Interviewer: The target is the Peptidase M15A C-terminal domain-containing protein: MNHISAENWNQERWPNFTMREFQCTQTGTCQMQLRFLDALQLLRSALGFPFIITSGYRSPHHSLEVTKASPGTHALGCAADIGVYGERAYELVQAATSLGMTGIGVMQSGPVSGRYIHLDNAACRPHAPRPMIWSYA

The starting minibinder is: DDGDTPEEKRFKRIMRKLLIVLKRRIALNERLRKVQASGKDPGLARKIQRVIQRLIRILRRLLKMLGFNPQ

A model of the two together, with the target as the first chain:
Amino acid sequence: MNHISAENWNQERWPNFTMREFQCTQTGTCQMQLRFLDALQLLRSALGFPFIITSGYRSPHHSLEVTKASPGTHALGCAADIGVYGERAYELVQAATSLGMTGIGVMQSGPVSGRYIHLDNAACRPHAPRPMIWSYA
Amino acid sequence: DDGDTPEEKRFKRIMRKLLIVLKRRIALNERLRKVQASGKDPGLARKIQRVIQRLIRILRRLLKMLGFNPQ
């Protein structure tokens, strides 16, 4: 599977996203899947509003990953959390299902500045079935 | 142009089609919501639903052509 880092980031292919938006906040590294970035750029172009990436790639050494029995979708490079709420969150989810985003996590409680939608196009795994929608506490 | 391989040209062409179809689906979803909220024309709502389903099938076909394999 092709992984995208600073060395092969193609700004012409993904004009609305930079590697820095996706790099792991704790390690500064990035290993995003090509297929996920293509789908996300398509969503961005079709919906026409800015995506605020609140979380992208997470290194296996990230504090949220080291406690997991198996890599999360952010560590697999096939997920992003998008700071969005209300009508835009609804539109994002509706369009994303058309593009094979089968993992949808909903954080729409509390202050608007902390609200986001998690999207991933991960394969179905024994401990992470897909399609799936979930909410965060 | 001169920097694009045949595969890059094909990719760009398919991505352009995906964008067009996805934008049309988004617009039809909005129209469907308005028609359903009015309650006045259930026949139109059914027609819009059928077009949306056709667009979903087209999106899946285009994604497959790019080597995407959606579940």

Designer: Every structure and binding outcome here is computed rather than measured.

Interviewer: If we introduce L18Y, should the binder improve?

Designer: No, expect a decline. Leu18, on the binder's first helix, rests against target Leu42, while the tyrosine variant has no reliable predicted placement. A larger, polar-tipped ring may fit this hydrophobic spot poorly. The starting design remains the current lead.

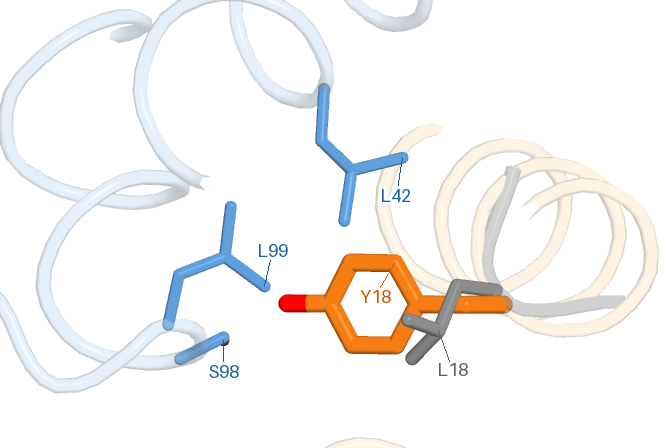
L18Y beside target Leu42, Ser98 and Leu99, with the old side chain gray, the new one orange and target residues blue. The close-ups each come from a single predicted structure, whose polar contacts are dashed; the text follows the consensus of the predictions, so the two can differ.

Interviewer: Is binding enhanced by L66A?

Designer: Yes, the prediction is greatly enhanced binding, making this the current lead. Leu66, on the binder's second helix, has no lasting target contact, whereas alanine there makes a backbone hydrogen bond to target Arg35. Perhaps a small side chain lets the backbone approach.

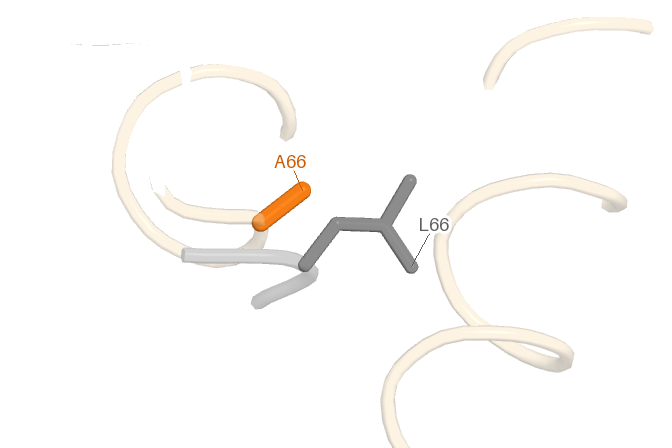
L66A, with no target residue near enough to draw.

Interviewer: How does G67T affect the bound state?

Designer: The modelled complex is destabilised, so glycine stays. Binder loop residue Gly67 grazes target Arg35; threonine makes no consistent contact. Binder Phe11 gains target Arg13, but binder Phe68 loses target Asp38 and Ala39. Glycine's flexibility may help seat the neighbouring ring.

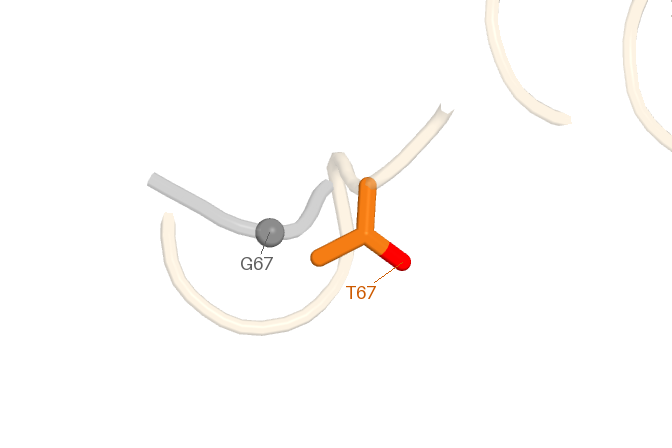
G67T, with no target residue within drawing range.

Interviewer: What would you expect from M15E with Q71L?

Designer: Expect much weaker binding, so neither is kept. Binder Met15 lies against target Asp38 and Leu42, and the binder's terminal Gln71 brushes target Ala123 and Cys124. The variant cannot be placed with confidence. Glutamate could repel that aspartate, but this round cannot separate the replacements.

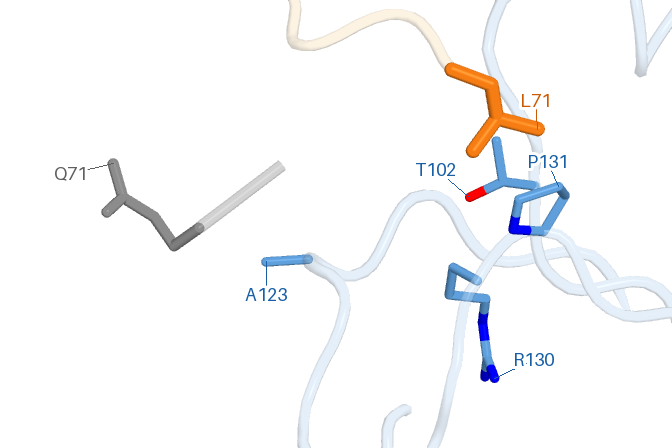
Q71L near target Thr102, Ala123, Arg130 and Pro131.

Interviewer: Should D1N with P70F improve the binder?

Designer: Yes, improvement is expected, and both enter the current lead. Binder position 1 has no stable contact either way. In the binder's tail, Pro70 touches target Asn121, while phenylalanine lies against target Leu99 and Gly100. Covering that leucine plausibly helps, though neither replacement is assessed alone.

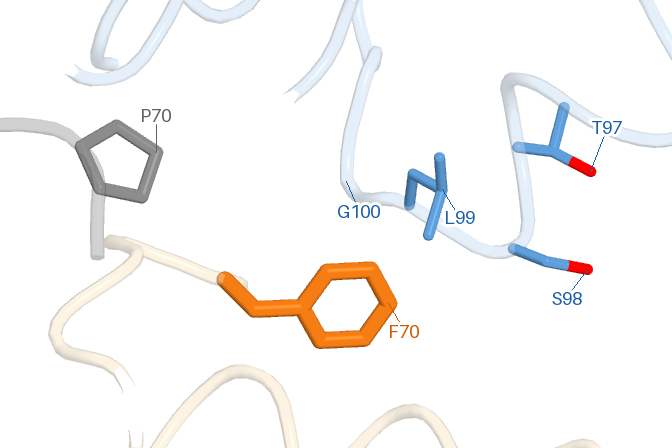
P70F beside target Thr97, Ser98, Leu99 and Gly100.

Interviewer: Do G67Y and F68Y together enhance binding?

Designer: No, predicted binding is sharply diminished, and both are dropped. Binder Tyr67 now leans on target Arg35, but Tyr68 gives up the phenylalanine's contacts with target Arg35, Asp38 and Ala39. Farther away, binder Arg33 loses its salt bridge to target Glu91. The added bulk may rearrange the loop and shift the binder.

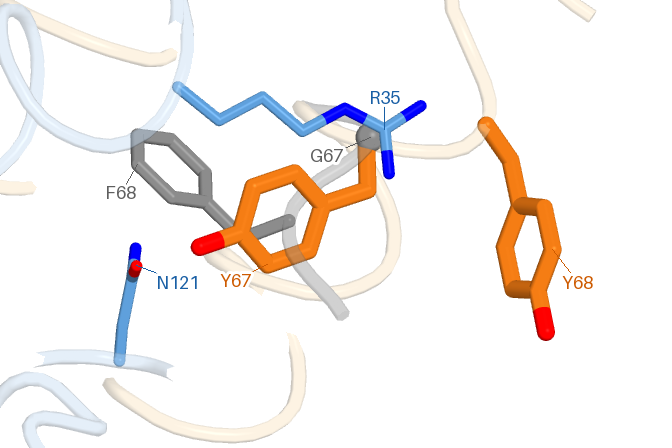
G67Y and F68Y with target Arg35 and Asn121.

Interviewer: How would you characterise the impact of L59Y?

Designer: The computed bound state is strongly destabilised, so leucine stays. Leu59, on the binder's second helix, only skims target Ser98, yet tyrosine leaves no dependable binding arrangement. That light contact doesn't explain so large a decline.

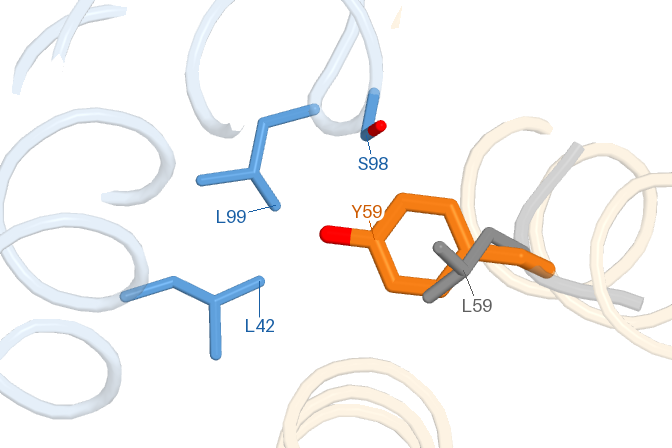
L59Y near target Leu42, Ser98 and Leu99.

Interviewer: What happens if A66E is applied?

Designer: Expect weaker binding; alanine is retained. Binder position 66 loses its backbone hydrogen bond to target Arg35, and binder Phe11 loses that arginine too. Despite its complementary charge, glutamate finds no steady partner. Since alanine also outranks leucine, small size seems to matter here.

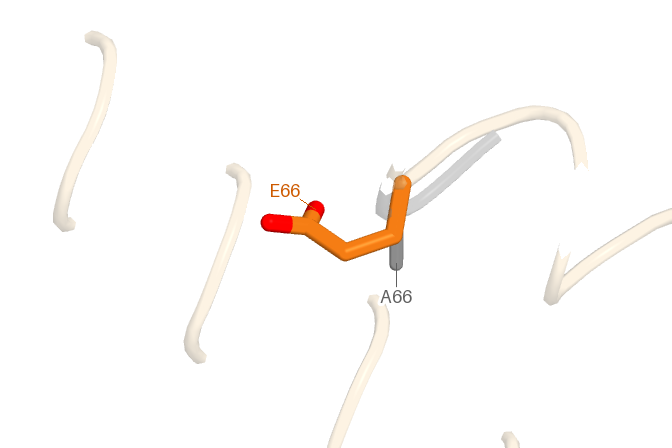
A66E, with no target residue close enough to show.

Interviewer: If we introduce K23D and I26F, should we expect improvement?

Designer: No, expect a steep decline, and neither carries forward. Binder Lys23 and Ile26 both contact target Ala46, with the isoleucine also meeting target Leu47 and Ala95. The variant's placement is uncertain. Aspartate lacks lysine's long hydrocarbon stem, and phenylalanine may crowd the patch; either could be responsible.

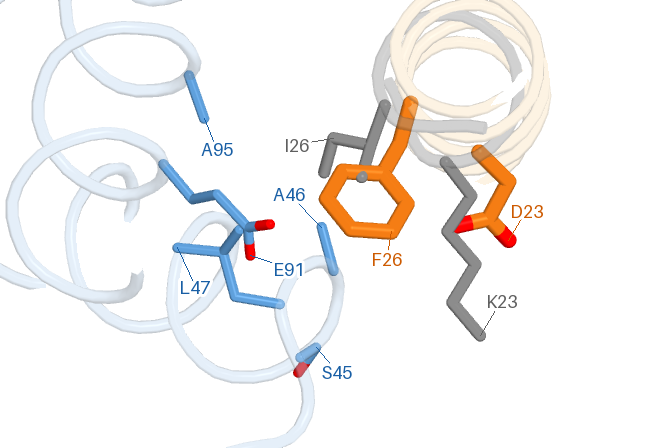
K23D and I26F with target Ser45, Ala46, Leu47, Glu91 and Ala95.

Interviewer: Is binding enhanced by M15R?

Designer: No, it is predicted to be greatly diminished, so methionine stays. Binder Arg15 still meets target Leu42 and adds a hydrogen bond to the backbone of target Arg13. However, binder Phe11, Ala66 and Phe68 all lose target Arg35. Accommodating a long, charged side chain apparently costs more than the new bond returns.

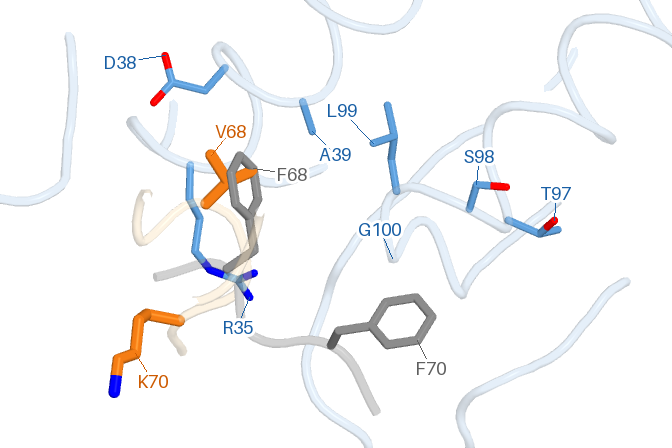
M15R beside target Arg13, Asp38 and Leu42.

Interviewer: And the impact of L22K on the bound state?

Designer: Before that replacement, the order needs correcting: F68V with F70K comes ahead of M15R, and both variants are compared with the same current lead. For that pair, expect much weaker binding, so neither is kept. Binder Val68 makes a backbone hydrogen bond to target Arg35 but loses the ring's packing, and binder Lys70 leaves target Leu99 and Gly100. Binder Phe11 and Ala66 also lose the arginine. Removing both rings probably loosens the tail, though their shares are unknown.

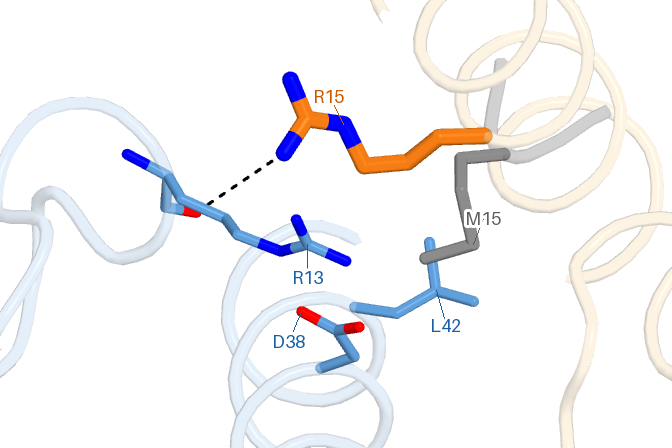
M15R with target Arg13, Asp38 and Leu42.

Interviewer: And L22K itself?

Designer: The modelled bound state is severely destabilised, so leucine remains. Binder Leu22 sits against target Ala46 and Leu99, and the lysine variant has no trustworthy placement. Burying a charge among these nonpolar side chains is probably costly.

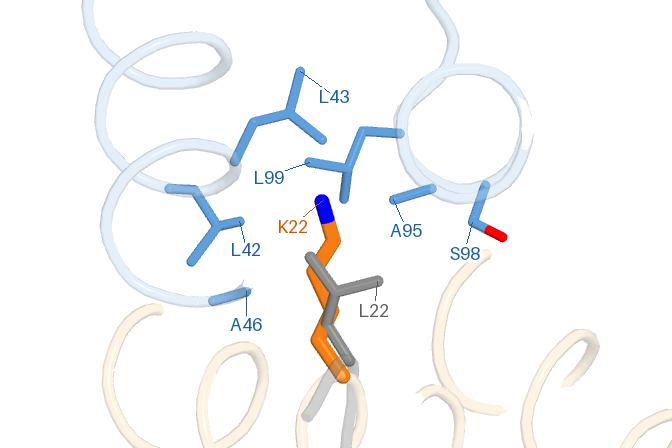
L22K among target Leu42, Leu43, Ala46, Ala95 and Leu99.

Interviewer: Should R25I improve the binder?

Designer: Yes, improvement is expected, and it becomes the current lead. Binder Arg25 hydrogen-bonds to target Ser98 and the backbone of target Gln94; isoleucine merely brushes the serine. Some other contacts go too, but binder Arg33 gains target Tyr90 and Gln94, and binder Ile56 reaches target Ser98. The shorter side chain may let both helices settle differently.

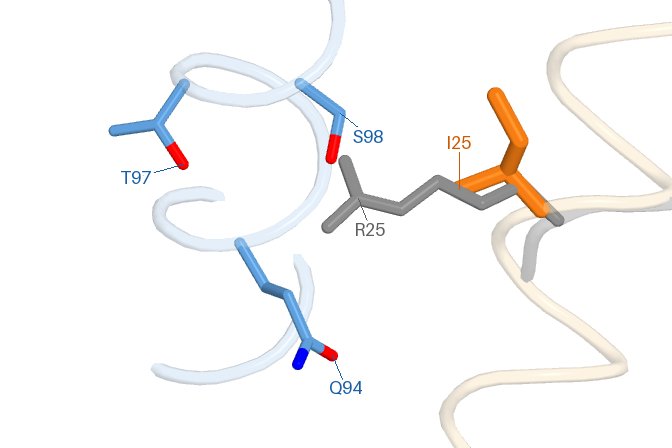
R25I near target Gln94, Thr97 and Ser98.

Interviewer: Does E30R enhance binding?

Designer: Yes, predicted binding is enhanced, and the current lead takes it. Binder Glu30 has no regular partner, while arginine packs against target Glu91 and forms a salt bridge. Binder Arg33 gains a bridge to it too, suggesting that positive charge suits this acidic spot.

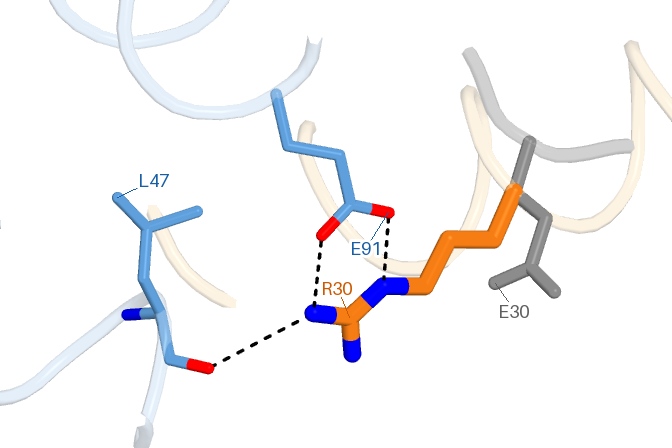
E30R with target Leu47 and Glu91.

Interviewer: What does L22V do to the bound state?

Designer: It is greatly destabilised in the prediction, so leucine stays. Binder Leu22 now contacts target Leu42, Leu43 and Ala46. Valine keeps the alanine and meets target Leu99 but loses the other two leucines, while binder Arg60 loses its hydrogen bond to target Thr97. Being hydrophobic seems insufficient without leucine's reach.

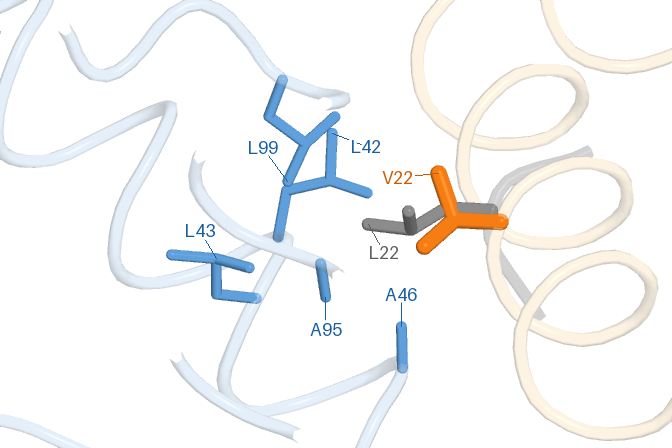
L22V among target Leu42, Leu43, Ala46, Ala95 and Leu99.

Interviewer: What would you expect from N29Y?

Designer: Expect roughly unchanged binding, and the current lead stands. Either side chain at binder position 29 rests on target Gln94, so the ring appears to add little.

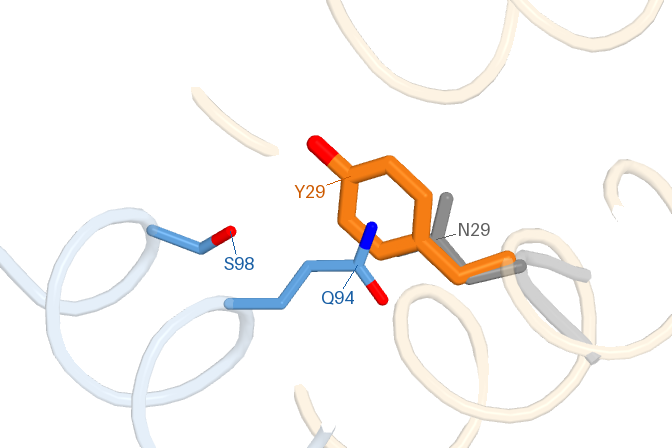
N29Y beside target Gln94 and Ser98.

Interviewer: Which design ranks best overall?

Designer: The one carrying D1N, R25I, E30R, L66A and P70F, predicted to bind far better than the start, with a confidently modelled interface: NDGDTPEEKRFKRIMRKLLIVLKRIIALNRRLRKVQASGKDPGLARKIQRVIQRLIRILRRLLKMAGFNFQ

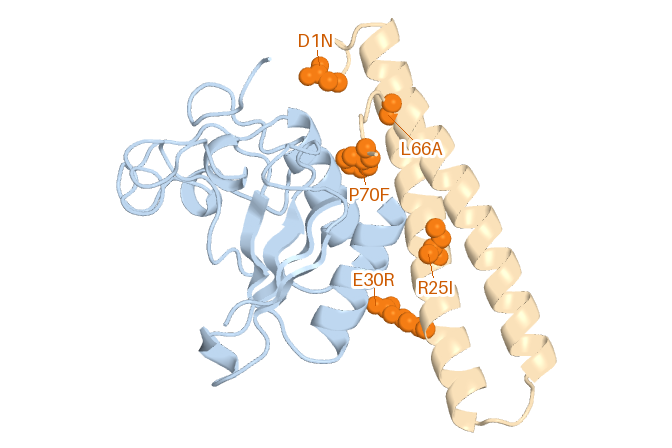
The whole final complex, with the target pale blue, the binder pale orange and side chains differing from the start as orange spheres.

Interviewer: What does this target want from a binder?

Designer: The predictions favor a hydrophobic first-helix face, with binder Met15, Leu18, Leu19, Leu22 and Ile26 covering the target patch around Leu42, Ala46 and Leu47. Binder Leu59, Leu63 and Phe70 cover target Leu99, and binder Arg30 and Arg33 pair with target Glu91. Around target Arg35, they favor binder Phe11 and Phe68, supported by small Ala66 and flexible Gly67. On the binder, they prefer isoleucine to arginine at 25, and argue against charge at 15 or 22, a shorter side chain at 22, tyrosine at 18 or 59, and bulk at 66 or 67.